Scientist: The target is phage tail assembly chaperone protein E, from Pseudomonadota: MADEAETTSNPKIRTVPLDTPIIRGETKIESIQLRKPGGGELRGISLVQLGQLQADALHTLIPRISIPPLTKPEAMALEADDLLACGIEIGDFLLQNRRRTAAPEQ

The starting nanobody is: QVQLQESGGGLVQAGDSLRLSCAASGRTDGIRAMGWFRQAPGKEREFVAASSLITMYGDSVKGRFTISRNNAKNTVYLQMNSLKPEDTAVYYCVASDSASAPLRQREEDFDYWGQGTQVTVSS

Predicted starting complex, target first:
């Protein structure tokens, strides 16, 4: 598939290009989208561990919010750089309000 | 559609400091990361710095350059200290809809590009 990202105008969806595509038979998934998680999608996940980008928390959450939906084994097979990129997008969803403060310009 | 406008470039002497600014306008609600690339004459574009949830610097500028943002104004700044002739380049403001873009430091991960501002460092 081309490098064309899904529309990026939706602030509740982030596109993560995968440096190591996910292989499903003859199909390659070369990028995924992540939705902003709802509270129900966080069930069973330690928010502390998620905020710390712990792999277990990410492996549990990503299948619930990815487009296309990844399986748990596929999420666990993400290479470290791709997993970290996912974690940064997830962390950005969780911490958006802090970045909007106007107080410091530095 | 997002427009990026750089300012603050110019001619300085080695050892001087300079501060670049870049303001984003248009549909800015989706911007998650802002930063800077540069291109010296005859060279490829080089990642300088970018900031989102994380902040990343290119190896050649670590310790000398500091990136900062005012998210309410959709503005990013680059404080450049201890400038060297090797820092002479056109500096491009960049922005991305992806918070992870600074991690990978790749041109293709930044969706929006300014026109660039010239910084010249004389010895």
């Amino acid at each position: 598939m081309a490098d064309e990202a899904e529309t990026t105008s939706n602030p509740k969806i982030r596109t993560v290009p995968l440096d190591t595509p996910i292989i499903r038979g003859e199909t390659k998934i070369e990028s995924i989208q992540l939705r902003k998680p709802g509270g129900g999608e966080l069930r069973g996940i330690s928010l502390v561990q998620l905020g710390q980008l712990q792999a277990d928390a990410l492996h549990t959450l990503i299948p619930r919010i990815s487009i296309p939906p990844l399986t748990k084994p596929e999420a666990m097979a993400l290479e470290a750089d791709d997993l970290l990129a996912c974690g940064i997008e997830i962390g950005d969803f969780l911490l958006q309000n802090r970045r909007r403060t106007a107080a410091p310009e530095q | 559609q997002v427009q990026l406008q750089e300012s603050g470039g110019g001619l300085v002497q080695a050892g001087d400091s300079l501060r670049l600014s870049c303001a984003a306008s248009g549909r800015t609600d989706g911007i998650r990361a802002m930063g800077w690339f540069r291109q010296a004459p005859g060279k490829e574009r080089e990642f300088v710095a970018a900031s989102s949830l994380i902040t990343m610097y290119g190896d050649s500028v670590k310790g000398r350059f500091t990136i900062s943002r005012n998210n309410a104004k959709n503005t990013v700044y680059l404080q450049m200290n201890s400038l060297k002739p090797e820092d002479t380049a056109v500096y491009y403001c960049v922005a991305s809809d992806s918070a992870s873009a600074p991690l990978r430091q790749r041109e293709e991960d930044f969706d929006y590009w300014g026109q660039g501002t010239q910084v010249t460092v004389s010895s």

Where do they meet?

Colleague: Mainly along the target's helical stretch from D81 to R100 and its strand at R14 to P17. Binder CDR2 and CDR3 cover a nonpolar patch around target I88, while binder arginines pair with target D19, D82 and D92. Numbering is sequential along each chain, with no antibody scheme. All structures and outcomes here are computed, not measured.

Scientist: What does binder mutation S52N do?

Colleague: S52, in CDR2, only grazes target R99. Computed binding goes down. Asparagine brushes target D92 instead, and such faint contacts don't explain the loss.

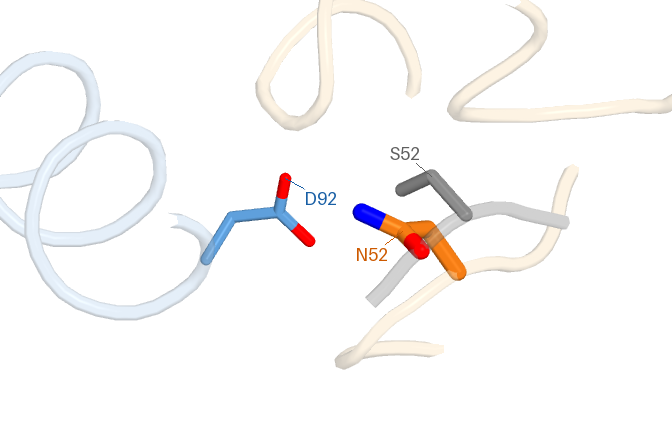
S52N near target D92, with the old side chain gray, the new one orange and target residues blue. Only one of the repeated predictions is pictured each time, with dashes for its possible hydrogen bonds; the discussion ignores those that don't recur across predictions.

Scientist: And L53A/A99H?

Colleague: L53, in CDR2, rests against target I88, G91 and L95. A99, in CDR3, lies against target D92, and its backbone hydrogen-bonds to target E89. The variant is a far poorer predicted binder, with no reliable placement. Lost nonpolar packing, crowding by histidine, or both could be responsible.

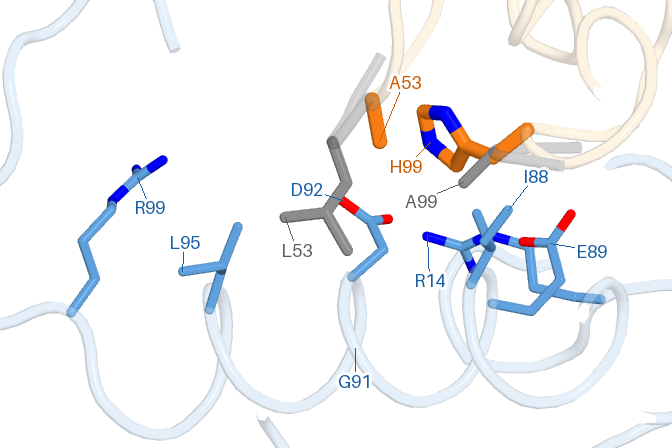
L53A/A99H with target I88, E89, D92 and L95.

Scientist: What about A99G/R106S?

Colleague: This removes the methyl lying against target D92 and a CDR3 arginine paired with target D19. The modelled interface deteriorates sharply. Glycine keeps the backbone bond, but serine finds no lasting partner, and binder R32 loses its salt bridge to target D92. Either mutation may contribute.

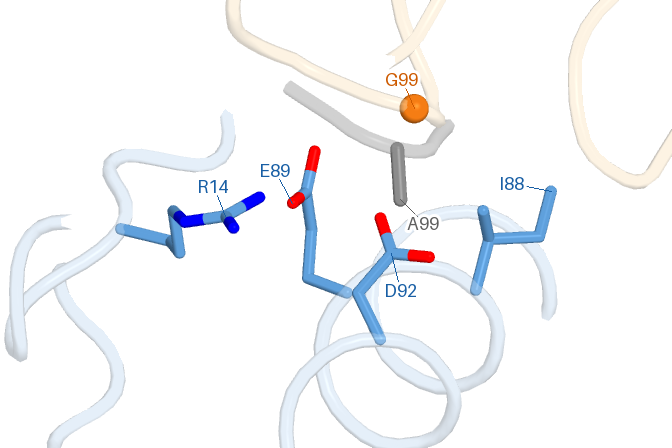
A99G with target R14, I88, E89 and D92.

Scientist: How does R104M fare?

Colleague: R104, in CDR3, forms salt bridges with target D19 and D82 and hydrogen-bonds to the backbone of target P17. The mutation is predicted to diminish binding. Methionine only skims the aspartates and the binder shifts, suggesting that this acidic corner prefers a positive charge.

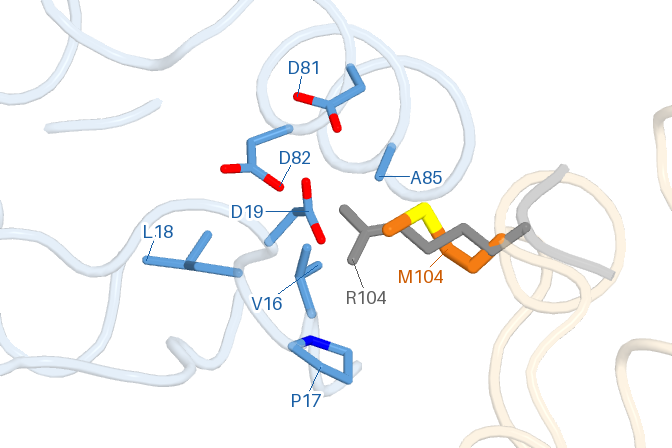
R104M with target P17, D19 and D82.

Scientist: And R32I/I54T/R104N?

Colleague: R32, in CDR1, pairs with target D92 and leans on target R14, despite their like charges. I54, in CDR2, touches target I88, and R104 holds the acidic corner. Computed binding falls steeply, and no dependable pose emerges. Removing both arginines' salt bridges is a plausible cause, though no mutation is isolated.

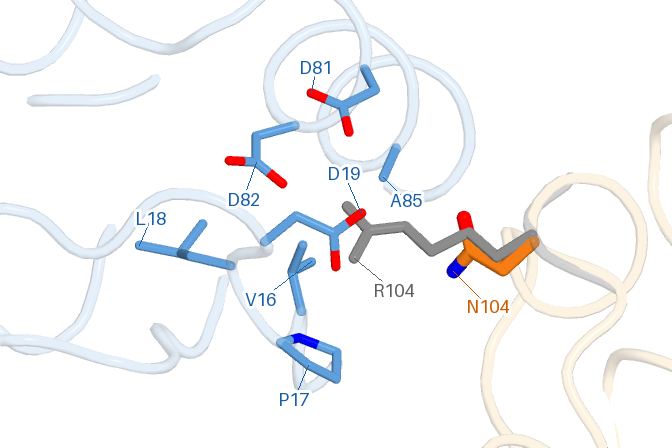
R104N overlaid on the earlier pose, with target P17, D19 and D82.

Scientist: What happens with L53A/L103V?

Colleague: Both leucines cover target I88, with L103 in CDR3 also reaching target L84 and A85. The pair is computed to be unfavorable. Alanine scarcely reaches I88 and valine retains only L84, so the shorter side chains probably leave the nonpolar patch underfilled.

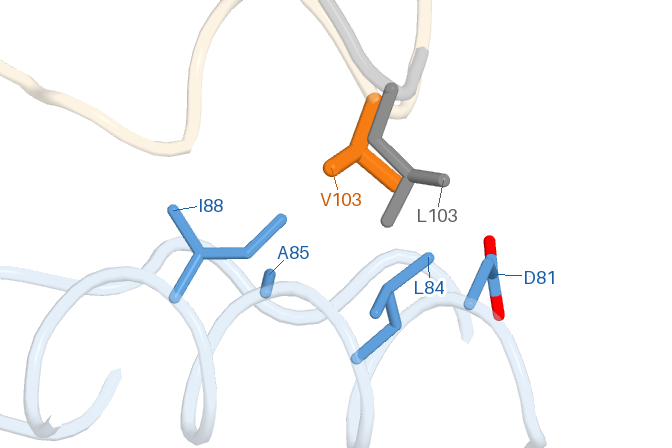
L103V with target L84, A85 and I88.

Scientist: And S100F/E108L, in CDR3?

Colleague: S100 nestles against target A85, I88 and E89, hydrogen-bonding to E89 through both backbone and side chain. E108 has no persistent contact. The modelled interface deteriorates badly, leaving the pose uncertain. Phenylalanine cannot make that side-chain bond, which may matter, but E108L could also contribute.

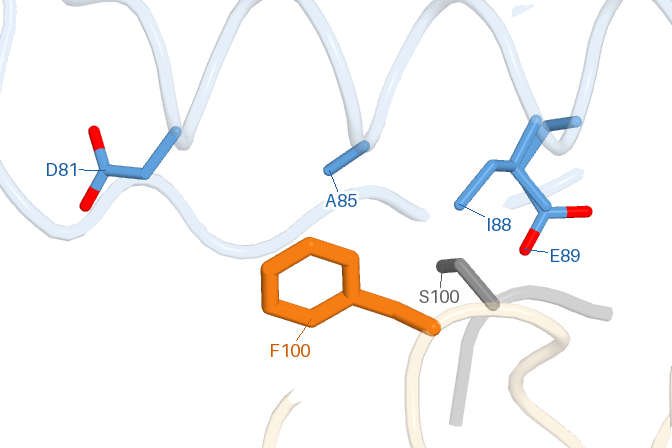
S100F with target A85, I88 and E89.

Scientist: What about D97L/E108S?

Colleague: D97, also in CDR3, grazes target R14, while E108 has no stable partner. Computed binding goes up, and this becomes the baseline. The new residues engage the target no more than the old, so contacts don't explain it. Shedding negative charge near a partly acidic site might help.

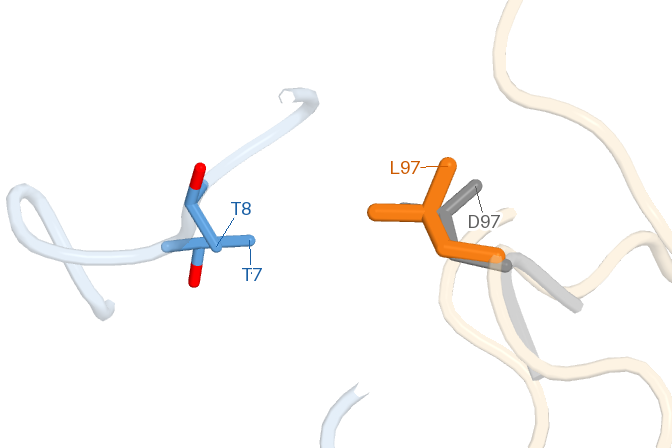
D97L with target T7 and T8.

Scientist: From there, what does S100H do?

Colleague: It replaces the serine sitting against target A85, I88 and E89. The result is a better predicted binder and is carried forward. Histidine keeps the hydrogen bonds to E89 and also reaches target V16. The pose shifts, bringing binder L53 against target I88 but breaking the salt bridges from binder R32 to target D92 and binder R104 to target D19. A polar ring spanning helix and strand apparently outweighs those losses.

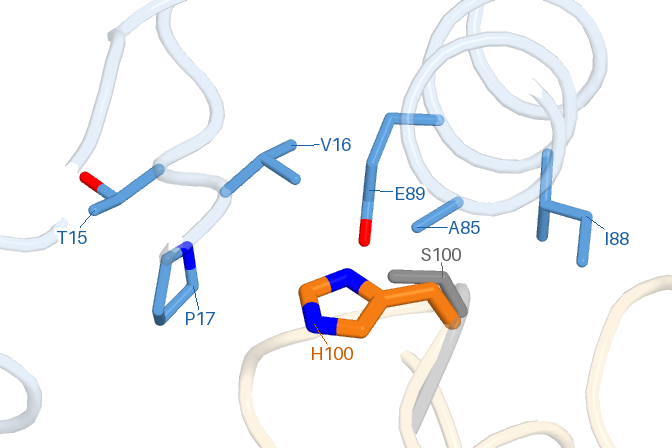
S100H with target V16, A85, I88 and E89.

Scientist: And G58A/S98T/D109G?

Colleague: G58 in CDR2 and D109 in CDR3 lack lasting contacts, while S98 in CDR3 brushes target T15 and E89. Together the mutations are predicted to boost binding, and they join the baseline. Their own contacts hardly change. Binder R32 regains target D92 and meets Q96, while binder L53 and I54 lose packing. The benefit may be indirect, through loop shape or charge.

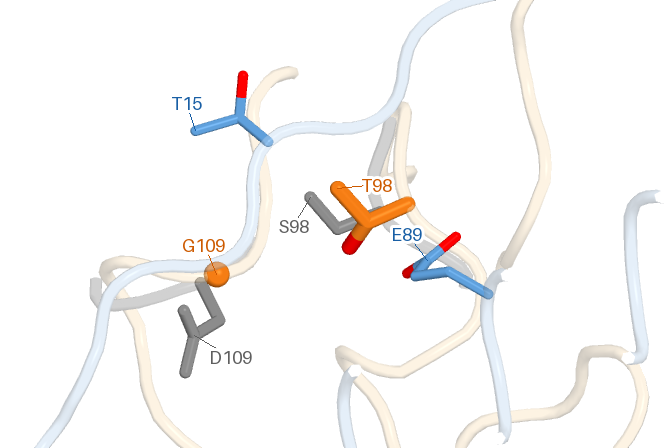
S98T/D109G with target T15 and E89.

Scientist: How about I54D?

Colleague: I54 now only skims target I88. The mutation is computed to be strongly unfavorable, with no trustworthy pose. A carboxylate beside a nonpolar patch probably pays for shedding water without gaining a partner.

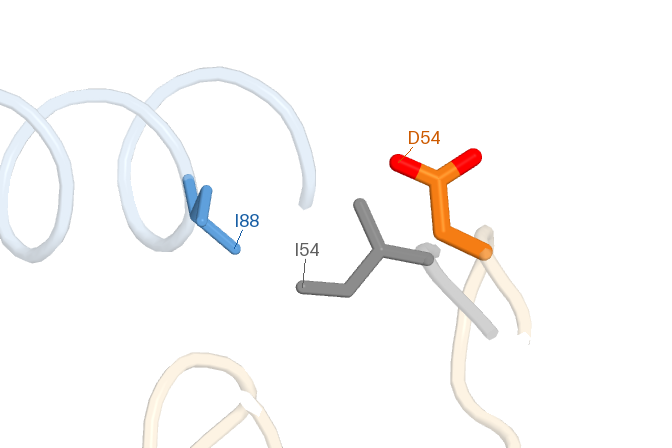
I54D overlaid on the earlier pose, with target I88.

Scientist: And R27K/L97F/H100K?

Colleague: R27, in CDR1, has no regular partner, L97 touches target S9, and H100 spans target V16 and the helix. Computed binding drops sharply, and the placement is unresolved. Flexible lysine may fail to reproduce the ring's packing and hydrogen bonding, though this variant alone cannot show that.

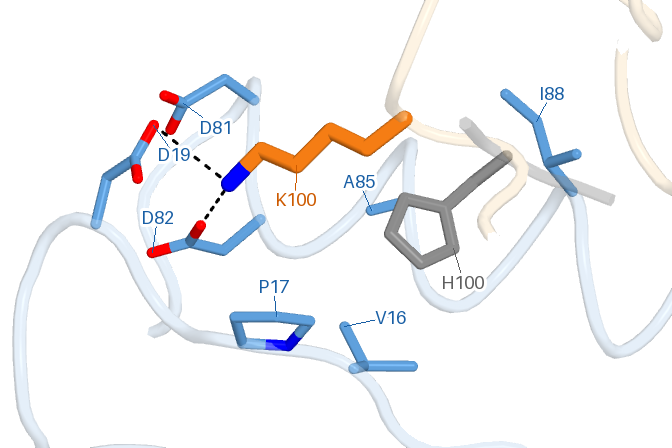
H100K with target V16, D82, A85 and I88.

Scientist: What does A99V do alone?

Colleague: Alanine lies against target D92, its backbone bonded to target E89. Valine makes a much poorer predicted binder. It keeps those contacts and adds target I88, but binder R32 loses target D92 and Q96. The branched side chain may disturb its neighbors, so extra packing need not help.

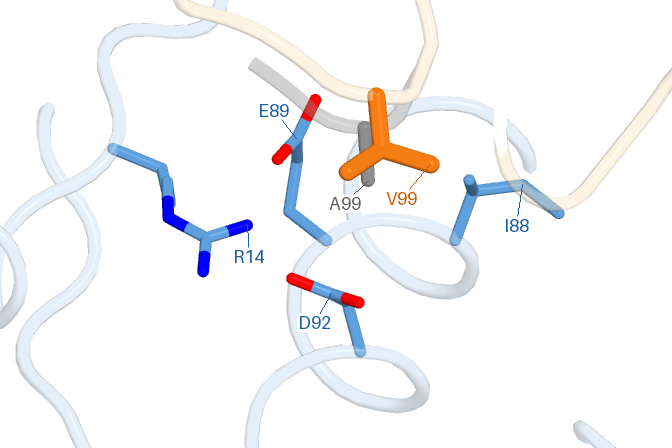
A99V with target R14, I88, E89 and D92.

Scientist: And R32D/S52A/Y112H?

Colleague: R32 pairs with target D92 and rests against target R14 and Q96. S52 grazes target R99, and Y112, in CDR3, grazes target T7. The modelled interface deteriorates severely, without a settled pose. Aspartate might suit the nearby target arginines, but it would repel D92, which may dominate. The other mutations cannot be cleared.

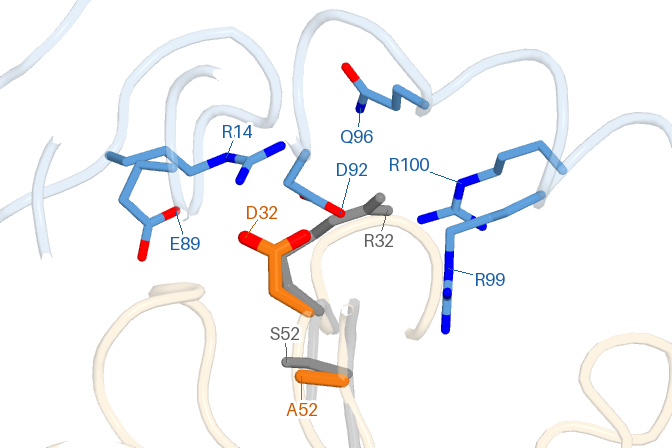
R32D/S52A overlaid on the earlier pose, with target R14, D92, Q96 and R99.

Scientist: What about L97F by itself?

Colleague: L97 lies against target S9. Computed binding is essentially unchanged, so the baseline keeps leucine. Phenylalanine makes the same contact, which suggests that the loss with R27K/L97F/H100K comes from the other mutations, most plausibly H100K.

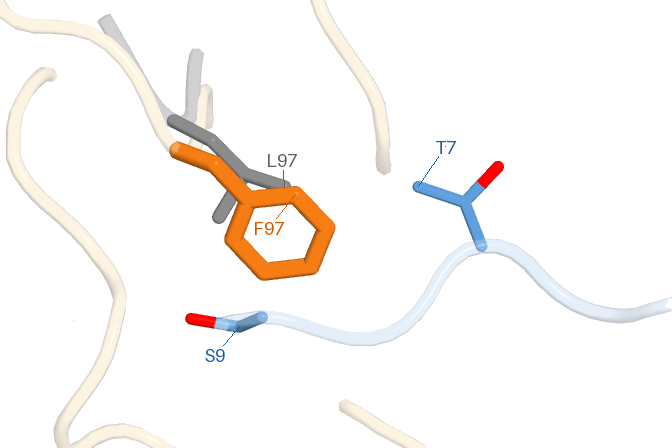
L97F with target T7 and S9.

Scientist: And G30A/T98D?

Colleague: G30, in CDR1, lightly touches target S9 and R100, as T98 does target T15 and E89. The pair is predicted to diminish binding greatly, and no convincing pose appears. Aspartate could repel E89, or alanine could restrict a loop that needs glycine's flexibility.

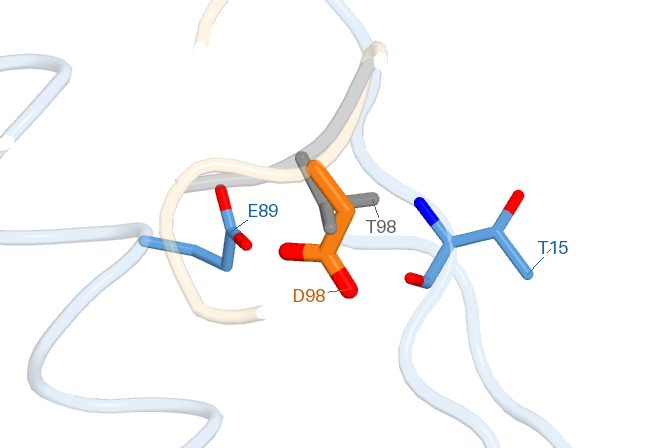
T98D overlaid on the earlier pose, with target T15 and E89.

Scientist: How does T28D/G30E/R104V fare?

Colleague: In CDR1, T28 and G30 brush target R100, with G30 also near target S9. R104 holds target D82 and the P17 backbone. Computed binding goes far down. Glutamate just reaches S9, aspartate and valine have no stable partners, and binder R106 loses target D19. Releasing the acidic corner is a likely cause, consistent with R104M, although the added acids may contribute.

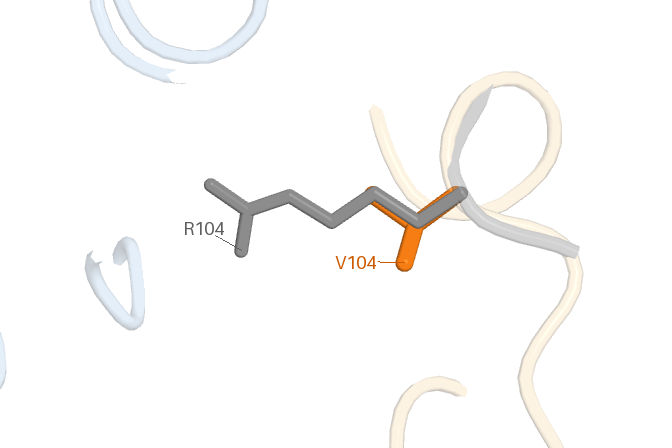
R104V with the old binder overlaid on the new pose and no target residue close enough to draw.

Scientist: Which design comes out best?

Colleague: The one carrying G58A/D97L/S98T/S100H/E108S/D109G, a far better predicted binder than the start, with a confidently modelled interface: QVQLQESGGGLVQAGDSLRLSCAASGRTDGIRAMGWFRQAPGKEREFVAASSLITMYADSVKGRFTISRNNAKNTVYLQMNSLKPEDTAVYYCVASLTAHAPLRQRESGFDYWGQGTQVTVSS

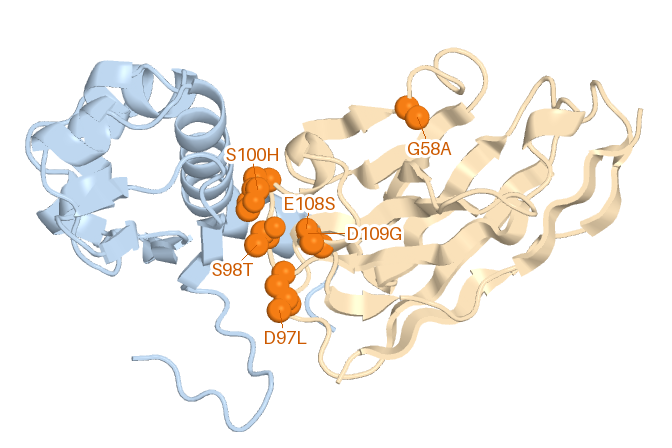
The final complex, with the target pale blue, the binder pale orange and side chains that differ from the start as orange spheres.

Scientist: So what does this target want from a binder?

Colleague: The predictions favor a CDR3 fitted closely to the target helix. That means alanine at binder 99, with its backbone bonded to target E89, and histidine at 100, bonding to E89 while reaching target V16. They favor leucines at binder 53 and 103 along the nonpolar face formed by target L84, I88 and G91. Arginines at binder 32, 104 and 106 suit target D92, D82 and D19 respectively, though only 104 is changed on its own. Binder 97 accepts leucine or phenylalanine, and removing the acids at 97, 108 and 109 accompanies predicted gains.

The predictions argue against asparagine at binder 52, aspartate at 54, extra bulk at 99 and losing the charge at 104. With less certainty, because the evidence comes from combined mutations, they also disfavor shortening leucines 53 and 103, putting phenylalanine or lysine at 100, and adding acids at 98 or in CDR1.